Substitutions in an antibody Fv designed against a Sphingomonas toxin

The target was a toxin from Sphingomonas, possibly a single domain of it: MARYRLSRAAGADLVDLYLFGVEQFGTVQADRYAAGLEACFAMLADNPNLAREREQLRQRPRAFRYKAHLIFCQAEADGIPVLRIRHGREDWLTDD

The starting Fv, numbered sequentially along each chain, was: VH: QVQLVESGPALVKPTQTLTLTCSFSGFSLSSGLDSVSWIRQPPGKALEWLALIRGSGSKYYSSSLKTRLTISKDTSKSQVVLTMTNMDPVDTATYYCARSGVRDGDPKLSFELWGRGTLVTVSS VL: QPVLTQPPSASGTPGQRVTISCSGSSSNIGSGYVSWYQQVPGTAPKLLIYGNDRRPSGVPDRFSGSKSATSASLAISGLQSEDEADYYCAALDSSSFFSMVFGGGTKLTVL

All structures and binding effects described here were predicted by computation, and none was measured.

Bearing VH V102S, VL S94E and VL F97D, the first mutant was predicted to bind the target much more strongly than the starting design. In CDR-H3, VH Val102 had made no steady contact, whereas serine hydrogen-bonded to the target's Glu23. In CDR-L3, VL Phe97 had packed against target Leu17, Tyr33 and His69. Aspartate traded that packing for a salt bridge with Arg65 and kept the backbone hydrogen bond to His87. VL Glu94 only grazed target Phe25 and Gln29, losing the serine's hydrogen bond to the latter. The new polar pairings may have helped, but the pose also shifted, and no single substitution could be credited. This mutant became the running best.

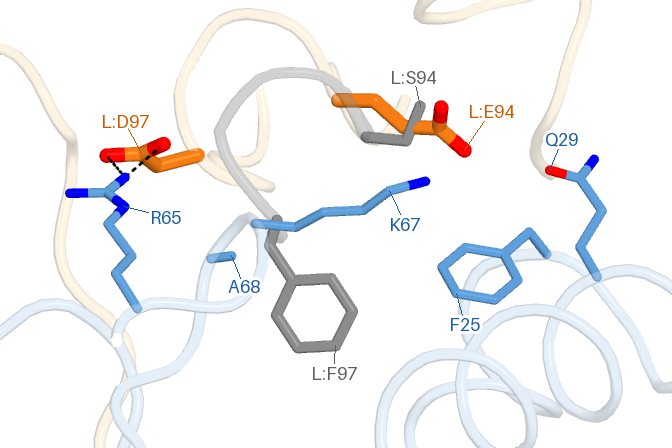
VL F97D and S94E near target Phe25, Gln29 and Arg65, with the old binder laid onto the new pose, old side chains gray, new ones orange and target residues blue. Each close-up shows one of several predicted models, with close polar atoms joined by dashes; some don't hold up in repeat predictions, and the text doesn't count them.

For VH L109H with VL Y33I, the predicted verdict was strongly unfavorable. VH Leu109 had packed against target Phe20 and Glu23, and VL Tyr33, in CDR-L1, had lain across Glu23 through Gly26. Each also formed a main-chain hydrogen bond with the target. The mutant could not be placed reliably, perhaps because histidine was too polar for Phe20 or isoleucine could not replace a broad ring.

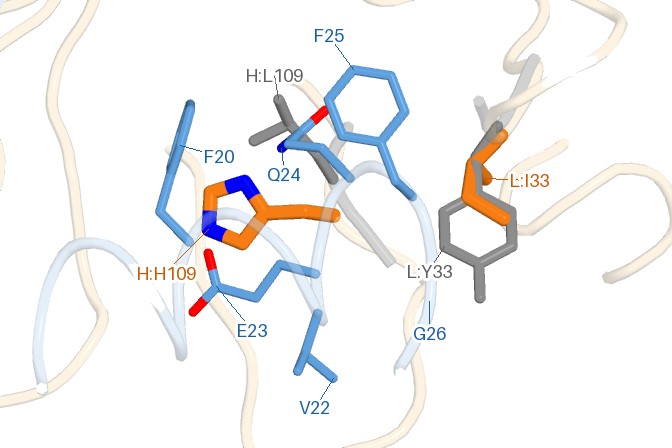
VL Y33I and VH L109H beside target Phe20 and Val22 through Gly26.

With VH S102F, the modelled complex seemed far more loosely bound, and no dependable pose emerged. Phenylalanine could not reproduce the serine's hydrogen bond to target Glu23, and its ring was probably too bulky for the site.

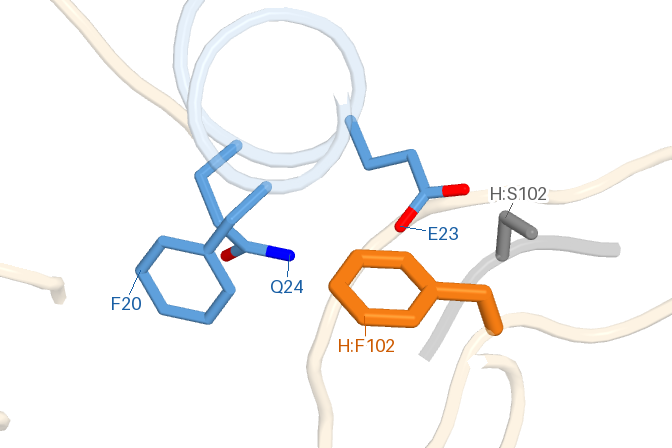
VH S102F near target Phe20, Glu23 and Gln24.

The VL L92A mutant was expected to bind more strongly than the running best, and replaced it. Leucine and alanine both packed against target Gln24 and Phe25, while VL Glu94 now packed on Phe25 and VH Lys59 gained a salt bridge with target Asp95. The smaller side chain may have let CDR-L3 settle more closely, although its own contacts did not explain the gain.

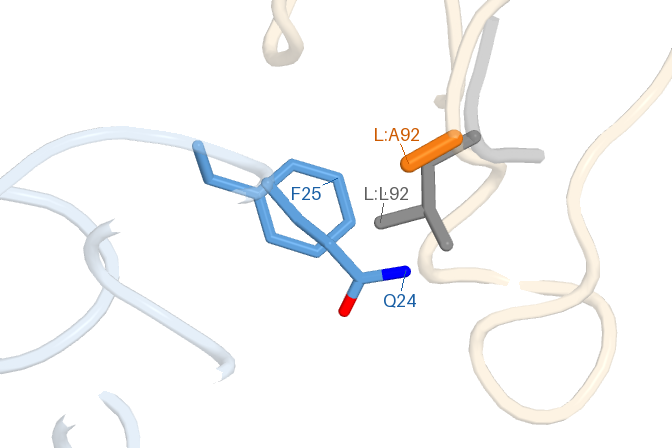
VL L92A beside target Gln24 and Phe25.

Bearing VL G32A, the binder was predicted to bind with essentially unchanged strength. The added methyl group in CDR-L1 turned a glancing contact into packing on target Phe25, and VL Met100 reached Gln24. These extra contacts brought no evident benefit, and glycine was retained.

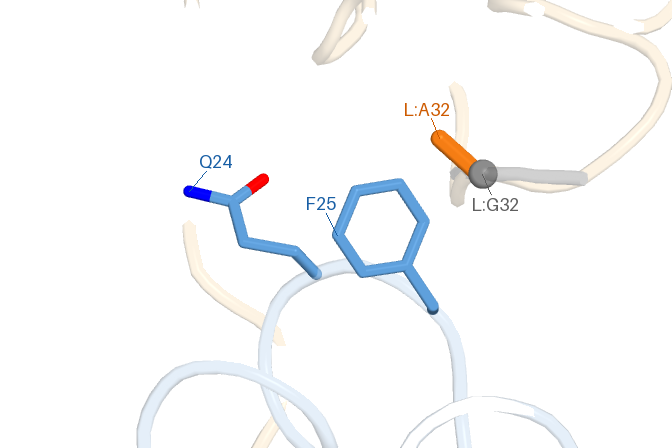
VL G32A beside target Gln24 and Phe25.

For VH E112D combined with VL G32A, the computed verdict was neutral. VL Ala32 again packed on target Phe25. Neither acid at VH 112 touched the target steadily, which probably explained why shortening it mattered little. Neither substitution was kept.

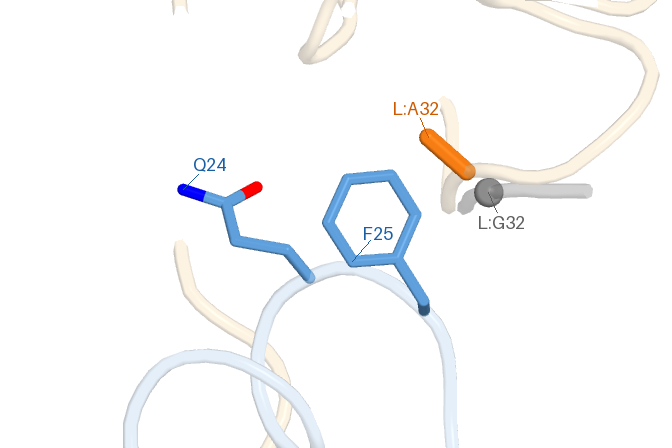
VL G32A, from the double mutant, with target Gln24 and Phe25.

With VL Y33V and VL E94T, the predicted complex seemed much more loosely bound and had no reliable arrangement. VL Glu94 had packed only on target Phe25, whereas VL Tyr33 had covered Glu23 through Gly26. A second failure involving a β-branched residue at VL 33 suggested a need for the ring, though both mutants carried another substitution.

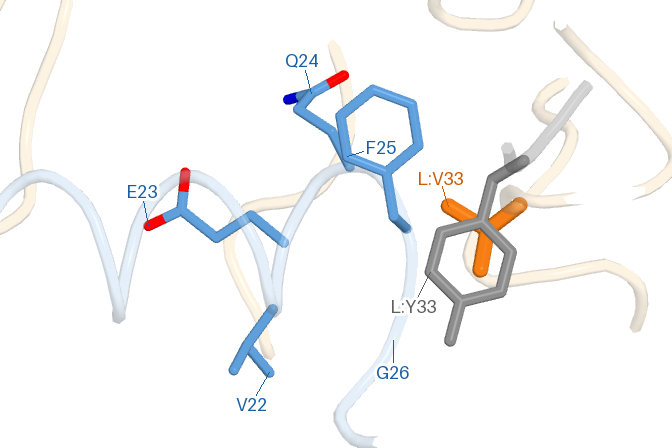
VL Y33V beside target Val22 through Gly26.

The VH G32S mutant was expected to bind on par with the running best, which stayed in place. Glycine at this CDR-H1 position had no steady contact, and serine merely brushed target Asp16 and Leu19, apparently too lightly to matter.

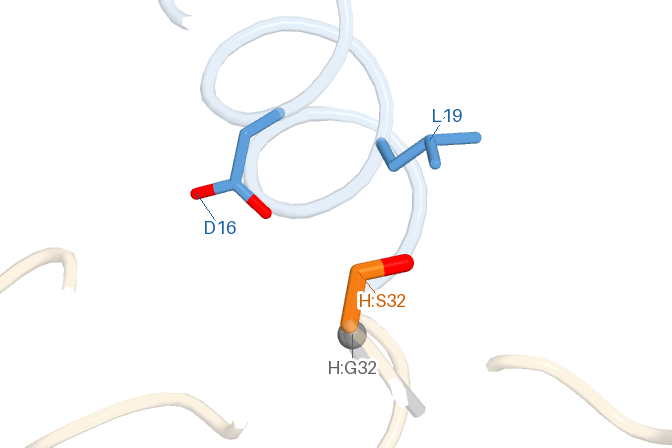
VH G32S near target Asp16 and Leu19.

Bearing VH Y61M, VL G32L and VL Y33F, the binder was predicted to bind much less strongly. VL Phe33 preserved the tyrosine's contacts, and VL Leu32 added packing on target Gln24 and Phe25. However, VH Met61 lost the tyrosine's packing on target Arg89. The backbone hydrogen bond from VH Leu69 to Arg89 also disappeared, as did the VH Lys59 salt bridge and the contact of VL Ala92 with Gln24. Leucine may have crowded its surroundings, but the three effects could not be separated.

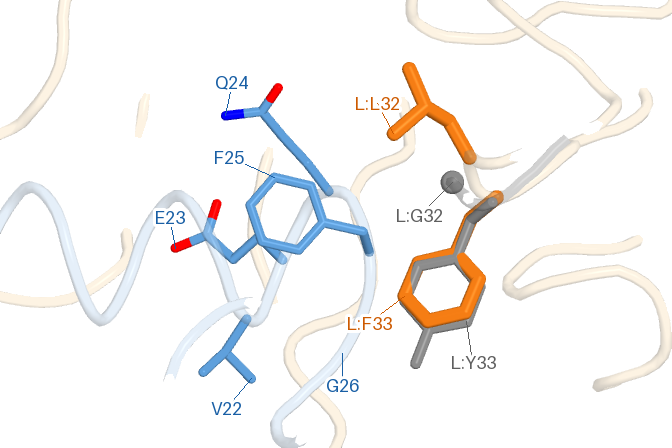
VL Y33F and G32L beside target Val22 through Gly26.

For VH L109Y with VL F98M, the predicted verdict was favorable, and the pair entered the running best. VH Tyr109 kept the leucine's packing on target Phe20 and Glu23 and its main-chain bond to Glu23. VL Met98 kept a backbone hydrogen bond to target Gln24 and packing on target Tyr33 and Ala68, but exchanged the phenylalanine's packing on Gln24 and Phe25 for His69. A broader ring against Phe20, a flexible chain reaching His69, or both may have improved the fit.

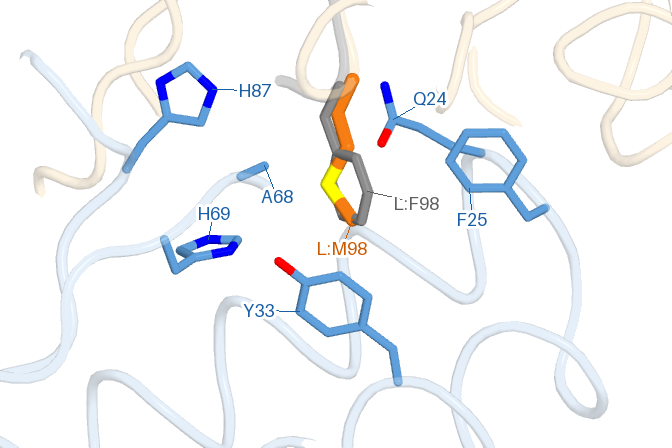
VL F98M among target Gln24, Phe25, Tyr33, Ala68, His69 and His87.

With VH Y60F, VL G32R and VL A92H, the modelled complex seemed far more loosely bound and lacked a trustworthy pose. VH Tyr60, in CDR-H2, had packed on target Phe20, His69 and His87 and hydrogen-bonded to His69, probably through the hydroxyl that phenylalanine lacks. The VL substitutions put large polar groups where small residues had faced Gln24 and Phe25, so crowding was also plausible.

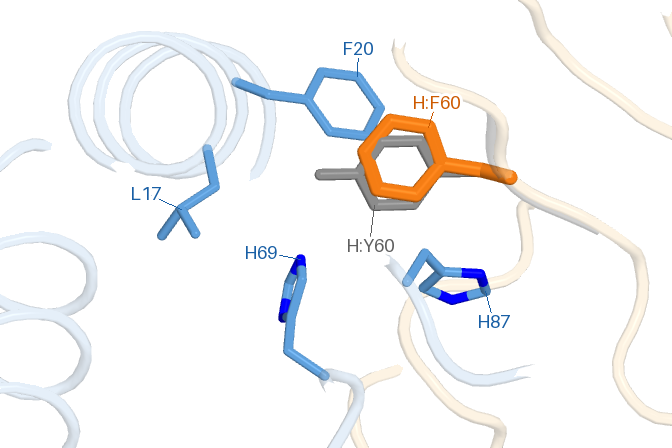
VH Y60F, laid onto the earlier pose, with target Leu17, Phe20, His69 and His87.

The mutant combining VH R54Y and VH K108F was expected to bind far more weakly than the running best, and could not be positioned with confidence. VH Arg54 had formed salt bridges with target Asp16 and Glu23 while packing on Phe20, whereas VH Lys108 had hardly reached Glu23. Removing two positive charges from beside this acidic helix, particularly the bridging arginine, was the likely cause.

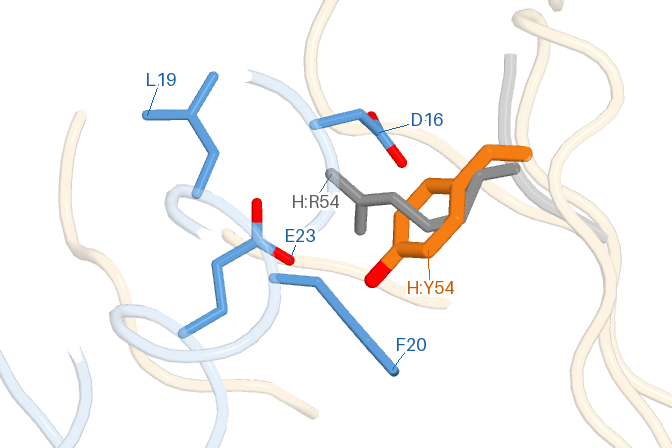
VH R54Y, laid onto the earlier pose, with target Asp16, Leu19, Phe20 and Glu23.

Bearing VH R54Q and VH S56D, the binder was predicted to bind much less strongly, again without a credible pose. Glutamine could not replace the arginine's salt bridges. VH Ser56 had hydrogen-bonded to target Asp16, so aspartate there would have set one negative charge against another.

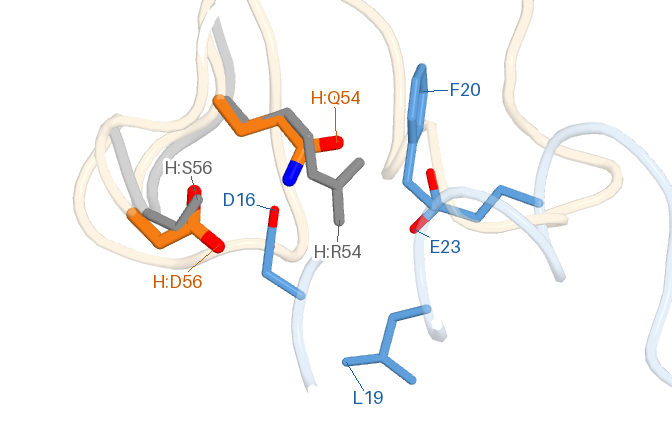
VH R54Q and S56D, laid onto the earlier pose, with target Asp16, Leu19, Phe20 and Glu23.

For VH Y60M with VL S31G, the computed verdict was strongly unfavorable, and no convincing complex formed. VL Ser31 had only skimmed target Phe25 and Gln29. Suspicion therefore fell mainly on VH Met60, which offered neither ring nor hydroxyl to target Phe20, His69 and His87.

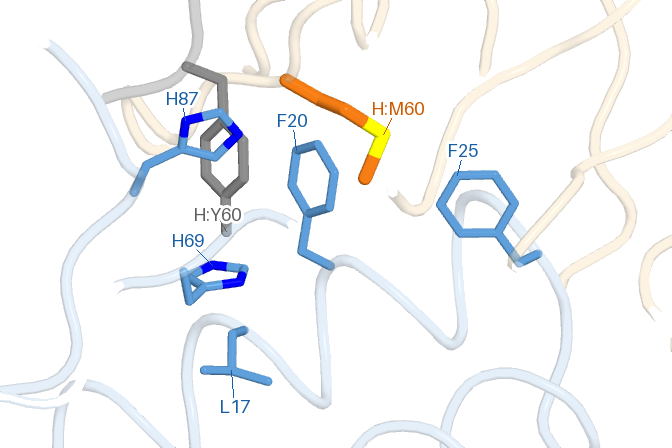
VH Y60M near target Leu17, Phe20, Phe25, His69 and His87.

With VH L33I and VL Y33W, the predicted complex seemed about as tightly bound as before. VL Trp33 kept the main-chain bond to target Gln24, packed on Gln24 through Gly26 and added hydrogen bonds to the backbone of Val22 and Glu23. VH Ile33 packed on Glu23, which leucine had only grazed, but VH Ser102 lost that contact. The result fitted a preference for an aromatic ring at VL 33, and neither substitution was adopted.

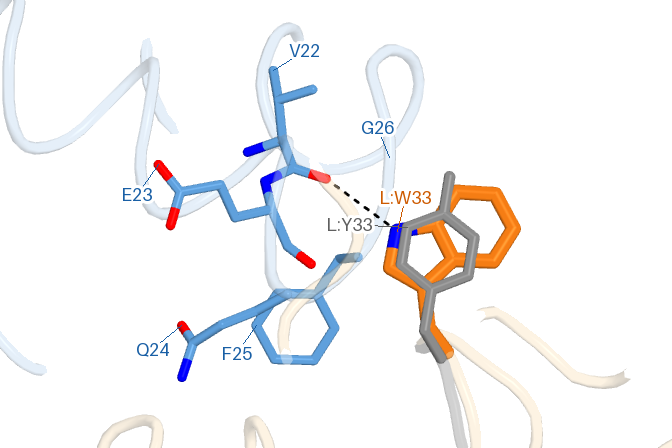
VL Y33W beside target Val22 through Gly26.

The VL D97Q mutant was expected to bind on par with the running best and was not carried forward. Glutamine lost the salt bridge with target Arg65 but kept the packing on Ala68 and the backbone hydrogen bond to His87, while VH Ser102 regained a hydrogen bond to Glu23. The negative charge at VL 97 thus appeared dispensable.

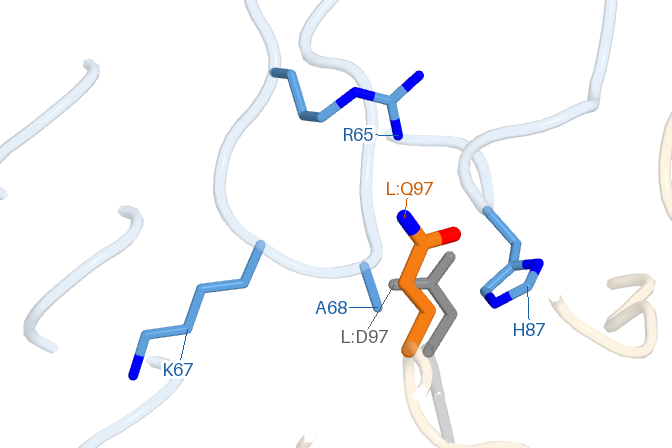
VL D97Q near target Arg65, Lys67, Ala68 and His87.

Bearing VH Y61I and VH S102T, the binder was predicted to bind with much the same strength, so the running best stood. VH Ile61 gave up packing on target Arg89 and barely reached His87. VH Thr102 lost the serine's contact with Glu23, and VH Pro107 no longer packed on Val22. These contacts seemed expendable, so lost packing at VH 61 was unlikely to explain the earlier Y61M triple mutant by itself.

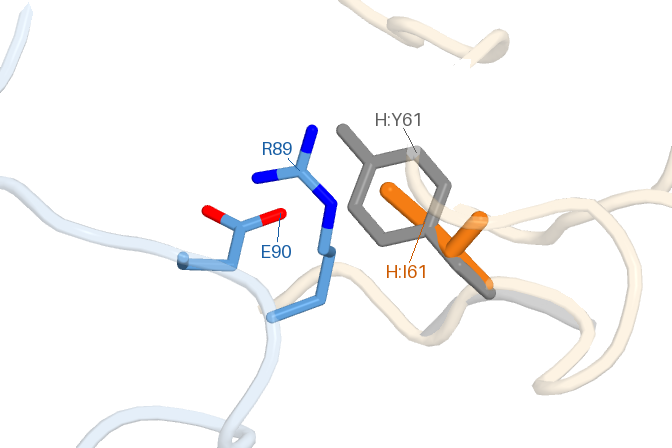
VH Y61I near target Arg89 and Glu90.

The best design overall was the tenth mutant, predicted to bind far more strongly than the start through a confidently modelled interface. It carried VH V102S and L109Y together with VL L92A, S94E, F97D and F98M: VH: QVQLVESGPALVKPTQTLTLTCSFSGFSLSSGLDSVSWIRQPPGKALEWLALIRGSGSKYYSSSLKTRLTISKDTSKSQVVLTMTNMDPVDTATYYCARSGSRDGDPKYSFELWGRGTLVTVSS VL: QPVLTQPPSASGTPGQRVTISCSGSSSNIGSGYVSWYQQVPGTAPKLLIYGNDRRPSGVPDRFSGSKSATSASLAISGLQSEDEADYYCAAADESSDMSMVFGGGTKLTVL

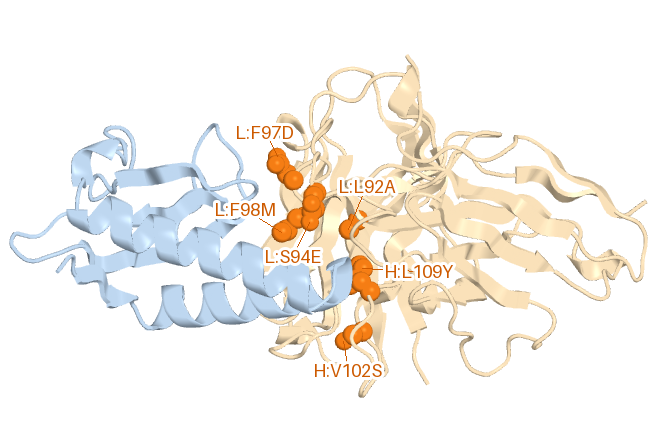
The final complex, with the target pale blue, the binder pale orange and side chains differing from the start shown as orange spheres.

The predictions favored a binder that met the target's acidic helix with arginine at VH 54, bridging Asp16 and Glu23, and small hydrogen-bonding residues at VH 56 and 58. They favored tyrosine at VH 60 against target Phe20, His69 and His87, and tyrosine or tryptophan at VL 33 across Gln24 and its neighbors. Tyrosine at VH 109, on Phe20, and methionine at VL 98, near His69, were favored as a pair. Small residues suited VH 102 and VL 92, while either aspartate or glutamine served at VL 97.

The clearest substitution to avoid was a bulky ring at VH 102. Mutants that removed VH Arg54 or VH Tyr60, placed an acid beside target Asp16, put a β-branched residue at VL 33 or a large one at VL 32 were also disfavored, though always with accompanying substitutions. Extra contacts at the rim alone brought no predicted gain.